Student: The target is a serine/threonine protein kinase from Bradymonadales, possibly just one domain of it: MIFRSNCLLKRALLGSLLAISLSTAACADFQITTPDQMVEVSKTKDTAADYVAMTHHGVVVRAQTFEVGESRGADAPPASLEFWEQAVMERMRTRGGYALLEKSDIEAASGEKGLRFEFGRDQNGAPYRYTVALFVTDERIHLIEAGGRQDRYDEATAAVDQALESYVIKR

The starting nanobody, numbered sequentially along its chain, is: QVQLQESGGGLVQPGGSLRLSCAASGFVSSIIFMRWYRQAPGEEREFVAFILVGTGDTNYADSVKGRFTISRDNGKNTLYLQMNSLKPEDTAVYFCVAFDRYSGESWGQGTQVTVSS

In silico complex, binder last:
Amino acid sequence: MIFRSNCLLKRALLGSLLAISLSTAACADFQITTPDQMVEVSKTKDTAADYVAMTHHGVVVRAQTFEVGESRGADAPPASLEFWEQAVMERMRTRGGYALLEKSDIEAASGEKGLRFEFGRDQNGAPYRYTVALFVTDERIHLIEAGGRQDRYDEATAAVDQALESYVIKR
Amino acid sequence: QVQLQESGGGLVQPGGSLRLSCAASGFVSSIIFMRWYRQAPGEEREFVAFILVGTGDTNYADSVKGRFTISRDNGKNTLYLQMNSLKPEDTAVYFCVAFDRYSGESWGQGTQVTVSS
Repeated sequence: MIFRSNCLLKRALLGSLLAISLSTAACADFQITTPDQMVEVSKTKDTAADYVAMTHHGVVVRAQTFEVGESRGADAPPASLEFWEQAVMERMRTRGGYALLEKSDIEAASGEKGLRFEFGRDQNGAPYRYTVALFVTDERIHLIEAGGRQDRYDEATAAVDQALESYVIKR
Repeated sequence: QVQLQESGGGLVQPGGSLRLSCAASGFVSSIIFMRWYRQAPGEEREFVAFILVGTGDTNYADSVKGRFTISRDNGKNTLYLQMNSLKPEDTAVYFCVAFDRYSGESWGQGTQVTVSS
């Protein structure tokens, strides 16, 4: 089986004395900029995520997209933000045991409207935070997720927000 | 590290045109994308237009599609918004916004556009 990645890592070289890499992940369907506090993780052919980055303390940002047609079978749900909002809520509550802390509007860098969910749960006596940003277009569903231990997540909030703010939907 | 200076706002009659400019200075080589936003009195800021540096890919709010055109002069690091067929609803302060890898989002001071008889 041959797996294809739709994403290209772009680097910008700054300064002649030190090679400084500026990383922007450019995929066929989106672009996201990796914050300085994170490193992009190389994808293997078996990963489901189209983009993964993490801090050295284990806070992870990941992005994944699906074609609307690929999520449509004979009984496939319609391509609507309302439908996928409920799907996110059900997955996080039922499979993850997460409680919703906040839901808010979000805007992609390219201007598309979406939803941002903040979740929390206890794991091994420590609180965990998990963020989902959801965009639904006529053609694709976009999921951007960030999570980690709450104390580490709190330190990384600016980086997580910067990554989400940088999310470009390509058509 | 990026500074933005808007210009070109003013008073115009309905159906008229204006071109806004936004000069970018400082560490402009790190800019990844640029946007125009607007804010009418008592309203929240509203997305207007987006351009991706490098590819030139654009996107627009539905309310301005077909009337407004975003463009960029790479040689002068200047962002433009050509606004045609202006309506009273377009009255707002227009802000230039740049996103750069080091400092994230930077905003200009805004320029007033007033569409009135």

Tutor: All structures and binding outcomes here are computational estimates, and none has been measured.

Student: What happens in the first trial, with F99L+D100G in the binder's CDR3?

Tutor: Predicted affinity falls sharply. F99 lies against target Q162, E165 and S166, and D100 grazes target Q162, but the variant has no reliable placement. Either mutation could be responsible. The starting design remains the reference, the best so far.

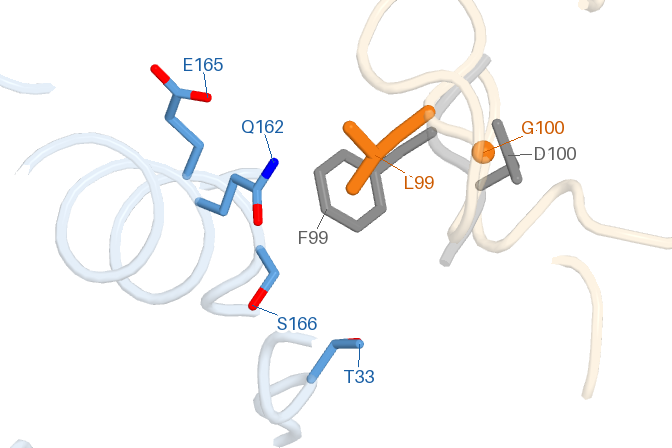
F99L+D100G near target T33, Q162, E165 and S166, with old side chains gray, new ones orange and target residues blue. Only one of the repeated predictions is pictured each time, with dashes for its possible hydrogen bonds; the text counts only contacts that most of the models share.

Student: And Y102S, in the same loop?

Tutor: Computed binding goes up, making this the new reference. Tyrosine only brushes target D36, and serine brushes both D36 and Q162. Elsewhere, binder N59 gains a hydrogen bond to target E112, and binder F99 reaches target T33. Removing the bulky ring may let the loop settle better.

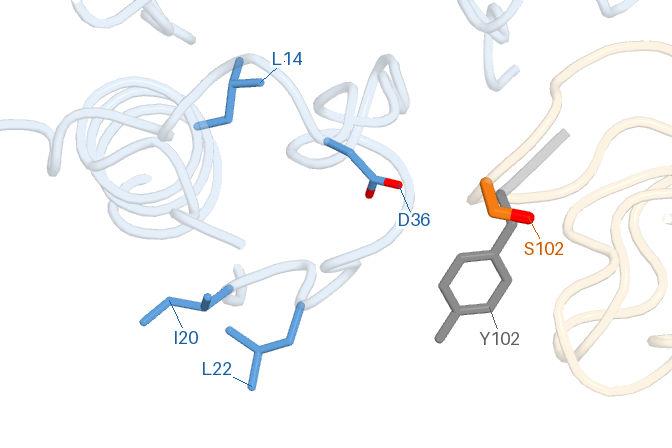
Y102S with target L14, I20, L22 and D36.

Student: What does G56D do in CDR2?

Tutor: The modelled interface is about as good as before, so the reference stands. Neither residue makes lasting contact with the target, which probably explains why the added charge is tolerated.

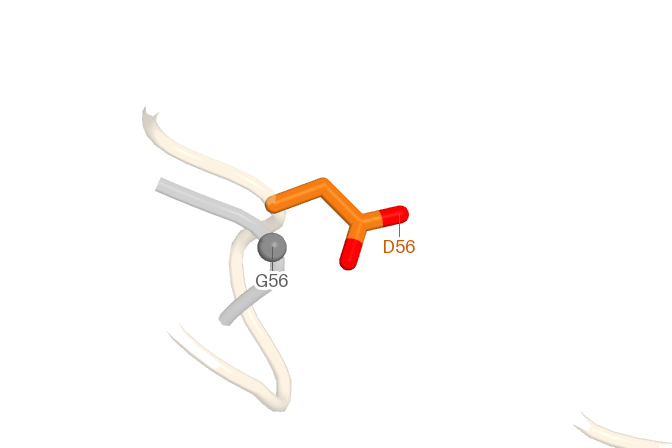
G56D, with no target residue close enough to draw.

Student: How about its neighbor, with D57R?

Tutor: It underperforms badly in silico and is dropped. The variant cannot be placed with confidence, yet D57 has no stable target contact to lose, so the contacts don't explain this.

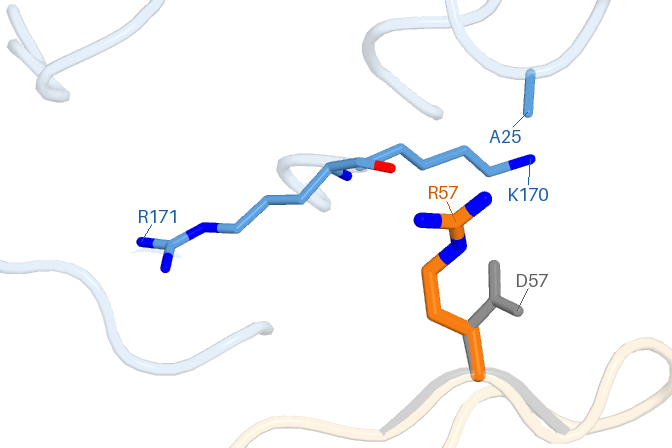
D57R overlaid on the reference pose, with target A25, K170 and R171.

Student: What about F99L alone?

Tutor: This is expected to be a much weaker binder, and is not kept. F99 rests on target T33, Q162, E165 and S166, whereas leucine yields no dependable pose. This mutation is damaging even without D100G, suggesting that the site needs a broad, flat ring as well as hydrophobicity.

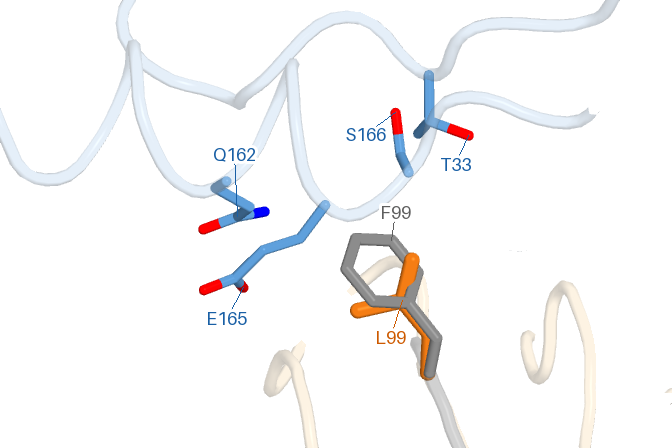
F99L overlaid on the reference pose, with target T33, Q162, E165 and S166.

Student: How does L52G fare in CDR2?

Tutor: Computed binding goes down, so leucine stays. It lightly touches target Q31, V168 and K170, and glycine keeps none of that. Even glancing contacts may help, though glycine could also loosen the loop.

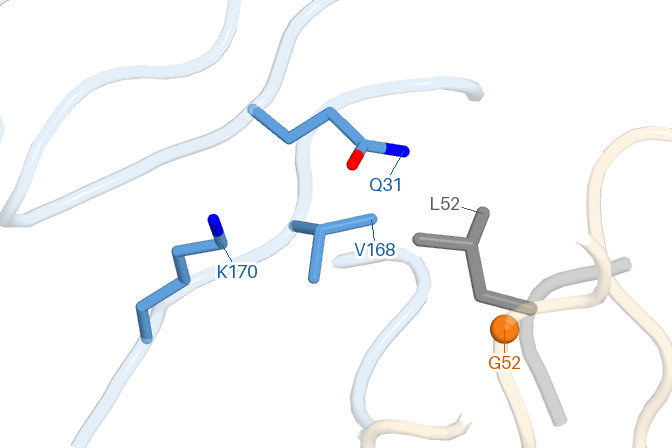
L52G with target Q31, V168 and K170.

Student: And F50G, nearby?

Tutor: The modelled interface deteriorates severely, and the mutation is discarded. F50 covers target A109, S110 and V168, and without its side chain no convincing pose emerges. It probably shields this largely nonpolar patch from water.

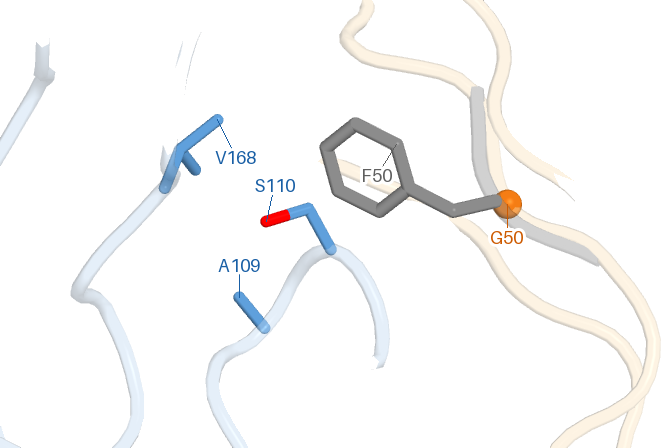
F50G overlaid on the reference pose, with target A109, S110 and V168.

Student: What does D57A do?

Tutor: Predicted affinity falls steeply, so D57 stays. Neither residue holds on to the target, but binder Y37 loses its packing against target E107, and binder N59 its hydrogen bond to target E112. Since alanine and arginine both do poorly, aspartate may act indirectly, perhaps by shaping CDR2.

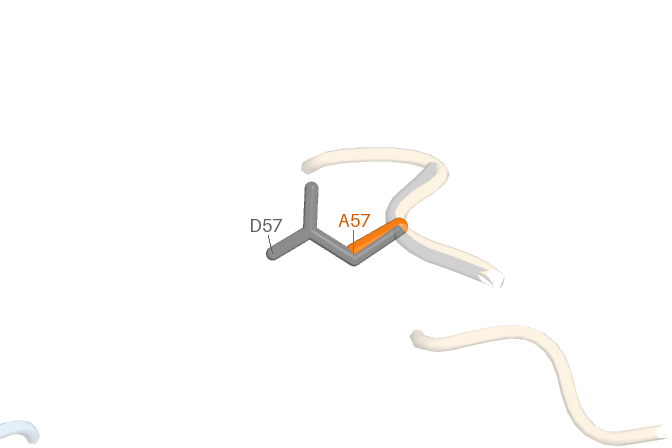
D57A, with the old binder overlaid on the new pose and no target residue near enough to draw.

Student: What comes of F50N+S103K, in CDR2 and CDR3?

Tutor: The pair greatly underperforms in silico and is set aside. F50's cover over target A109, S110 and V168 and S103's light touch on target Q162 give way to an uncertain pose. Polar asparagine plausibly suits that patch poorly, but the lysine may contribute too.

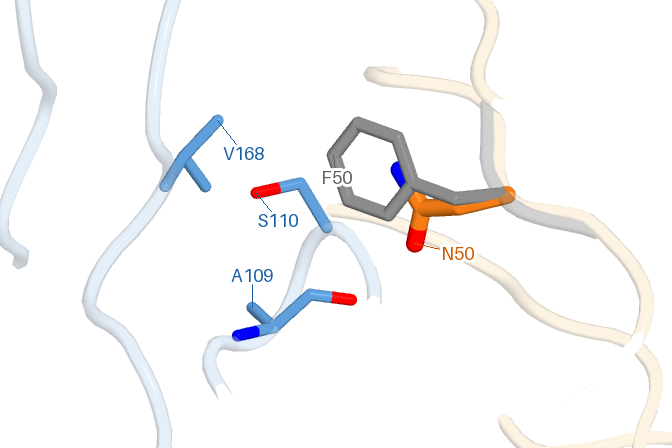
F50N overlaid on the reference pose, with target A109, S110 and V168.

Student: F33Y adds a hydroxyl in CDR1. What follows?

Tutor: Computed binding goes down a long way, so phenylalanine stays. F33 sits against target A109, S166 and V168, and tyrosine loses S166. Binder L52 now packs against target V168, but binder Y37 and F99 lose their packing with target E107 and Q162, respectively. The hydroxyl may be hard to accommodate, shifting the whole binder.

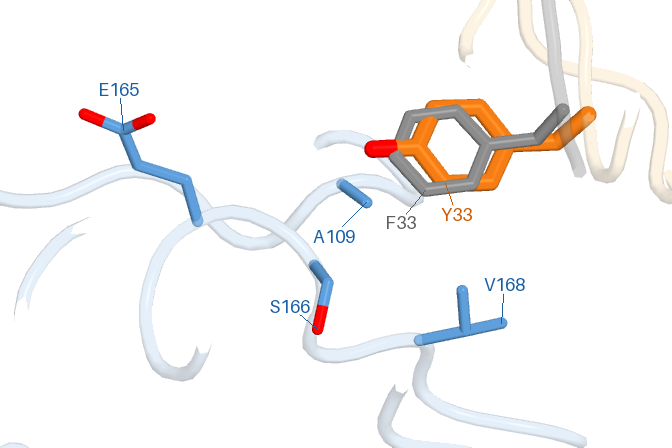
F33Y with target A109, E165, S166 and V168.

Student: What about V28T+S103N, in CDR1 and CDR3?

Tutor: This is expected to be a stronger binder, and becomes the reference. Position 28 stays clear of the target, and position 103 gives up its slight contact with target Q162. Binder L52 settles against target V168, while binder N59's hydrogen bond to target E112 disappears. The contacts offer no clear explanation, and neither mutation can be credited alone.

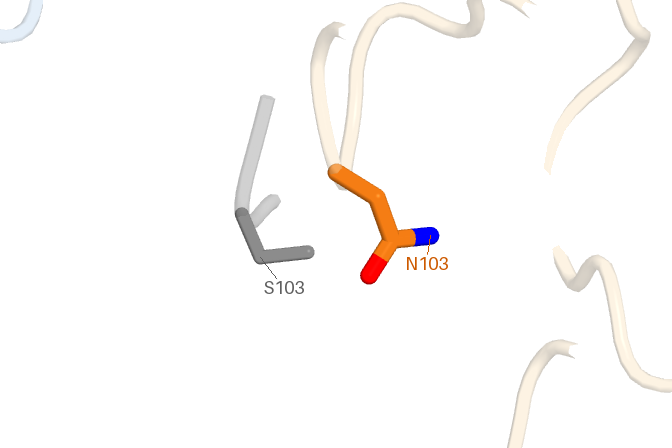
S103N, with no target residue within drawing range.

Student: And E105L in CDR3?

Tutor: Predicted affinity rises, and the reference takes on this mutation too. Glutamate only skims target E165, while leucine nestles against it. The swap likely removes repulsion between like charges and adds contact with the nonpolar stem of E165.

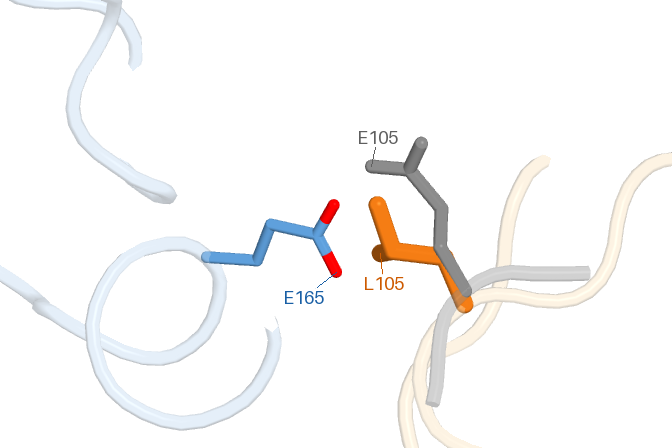
E105L with target E165.

Student: What does R101K do in that loop?

Tutor: Computed binding holds level, and the reference keeps arginine. Both residues lie against target T33 and D36, form a salt bridge with D36 and hydrogen-bond to the target's T34 backbone. The bond from their own backbone to target Q162 also persists. A long, positive side chain seems sufficient.

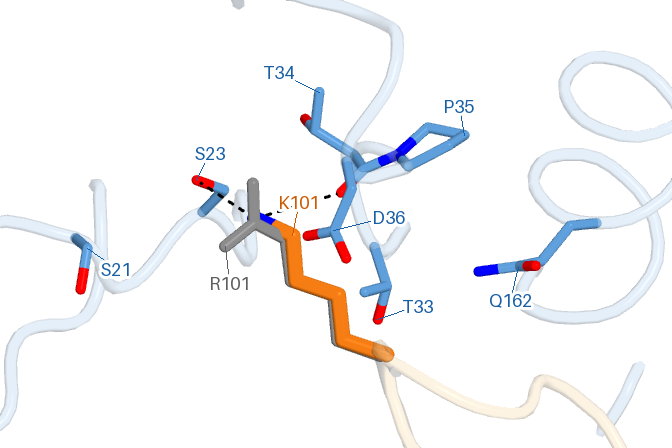
R101K with target S21, S23, T33, T34, P35, D36 and Q162.

Student: How does F99N fare?

Tutor: The modelled interface deteriorates drastically, so it is dropped. In the current reference F99 contacts target T33, Q162 and S166, but asparagine holds none of them. It is probably too small and polar to replace the ring.

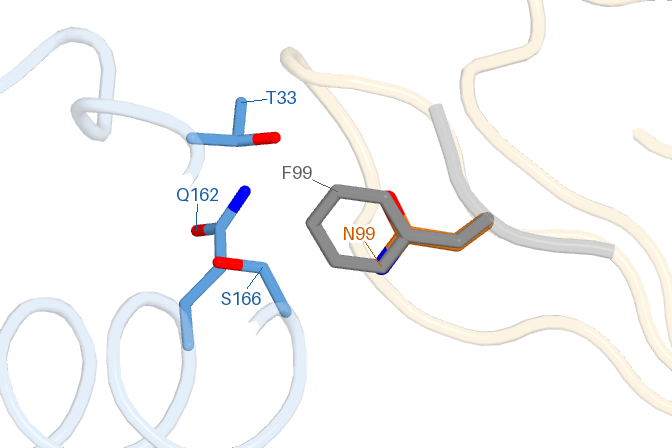
F99N with target T33, Q162 and S166.

Student: And F99Y?

Tutor: It underperforms in silico, though less than leucine or asparagine, and F99 stays. Tyrosine retains target T33, Q162 and S166 and adds a hydrogen bond to the Q162 backbone. Binder S102 also bonds to target D36, while binder I32 loses its packing with target T33. The ring seems to preserve much of the fit, but the new bonds may not repay the cost of burying a hydroxyl.

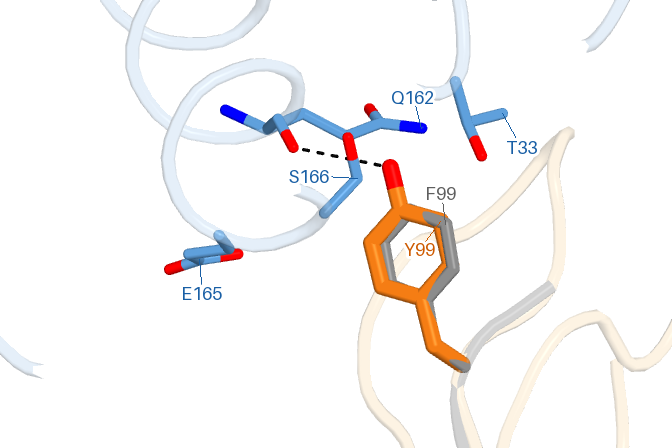
F99Y with target T33, Q162, E165 and S166.

Student: What happens with F33T?

Tutor: Predicted affinity falls, so it is not kept. Of F33's partners, target A109, S166 and V168, threonine only grazes V168. Binder R35 trades its hydrogen bond to the target's A109 backbone for packing, binder F47 leaves target E107, and binder R101 picks up target S23. Threonine probably underfills the site, letting its neighbors rearrange.

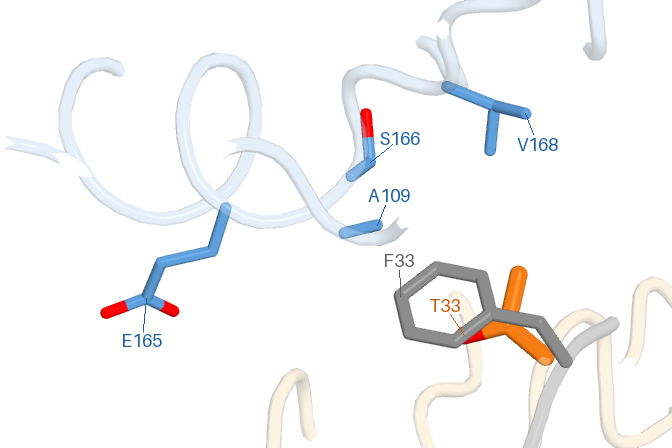
F33T with target A109, E165, S166 and V168.

Student: And I32V, next door in CDR1?

Tutor: The variant performs much like the reference in silico, so I32 stays. Isoleucine rests on target T33, while the shorter valine just brushes it and Q31. Binder F99 gains packing with target E165 and binder R101 loses packing with target D36, changes that may offset each other.

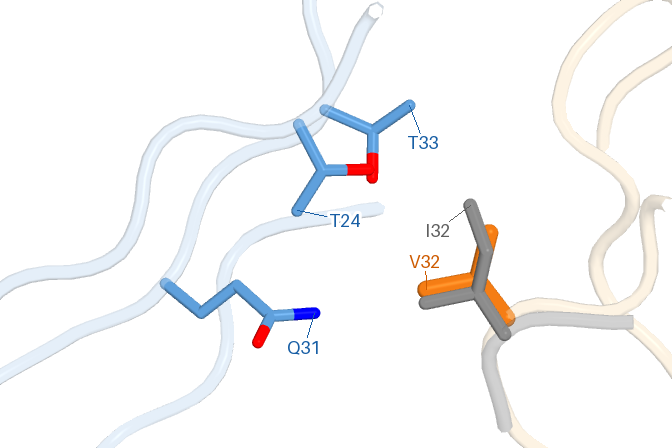
I32V with target T24, Q31 and T33.

Student: What about S30Q+F50I, in CDR1 and CDR2?

Tutor: Computed binding is essentially unchanged, and the reference stands. Position 30 has no lasting target contact either way. I50 still covers target A109 and S110 but misses V168, and binder I32 and F47 lose packing with target T33 and E107, respectively. A sizeable hydrophobic residue may suffice at 50, although F50I is seen only alongside S30Q.

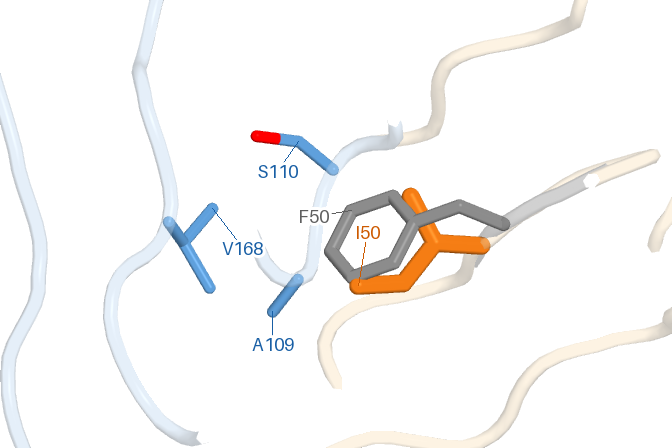
F50I with target A109, S110 and V168.

Student: Which design is best overall?

Tutor: The one carrying V28T+Y102S+S103N+E105L, which has a confidently modelled interface and is expected to be a much stronger binder than the start: QVQLQESGGGLVQPGGSLRLSCAASGFTSSIIFMRWYRQAPGEEREFVAFILVGTGDTNYADSVKGRFTISRDNGKNTLYLQMNSLKPEDTAVYFCVAFDRSNGLSWGQGTQVTVSS

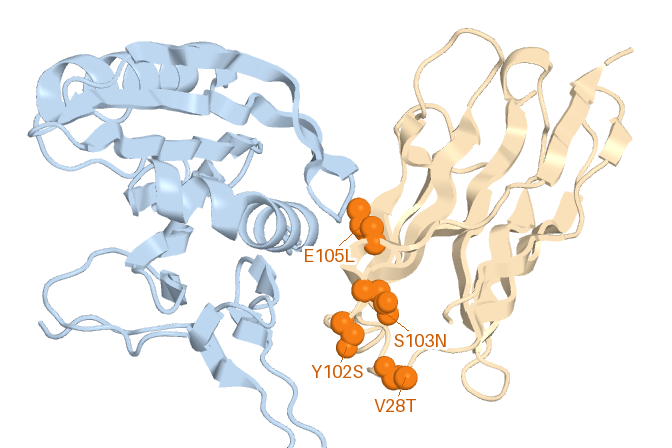
The final complex, with the target pale blue, the binder pale orange and side chains that differ from the start as orange spheres.

Student: So what does this target want from a binder?

Tutor: The predictions favor a hydrophobic center. Binder F33 covers target A109, S166 and V168, and binder F99 covers target T33, Q162 and S166; phenylalanine beats every alternative tried at both. Binder position 50 appears to need phenylalanine or perhaps isoleucine over target A109 and S110, with binder L52 beside target Q31 and V168.

Around that center, they favor arginine or lysine at binder 101 facing target D36, leucine at binder 105 against target E165, and serine over tyrosine at binder 102. Binder Y37 and F47 meet target E107, and binder R35 and N59 hydrogen-bond to the target backbone at A109 and S110, though no trial tests these four.

The predictions argue against shrinking 33 or 99 or adding a hydroxyl to their rings, putting glycine at 50 or 52, placing an acid opposite target E165, and replacing binder D57, which seems to matter despite having no steady contact with the target.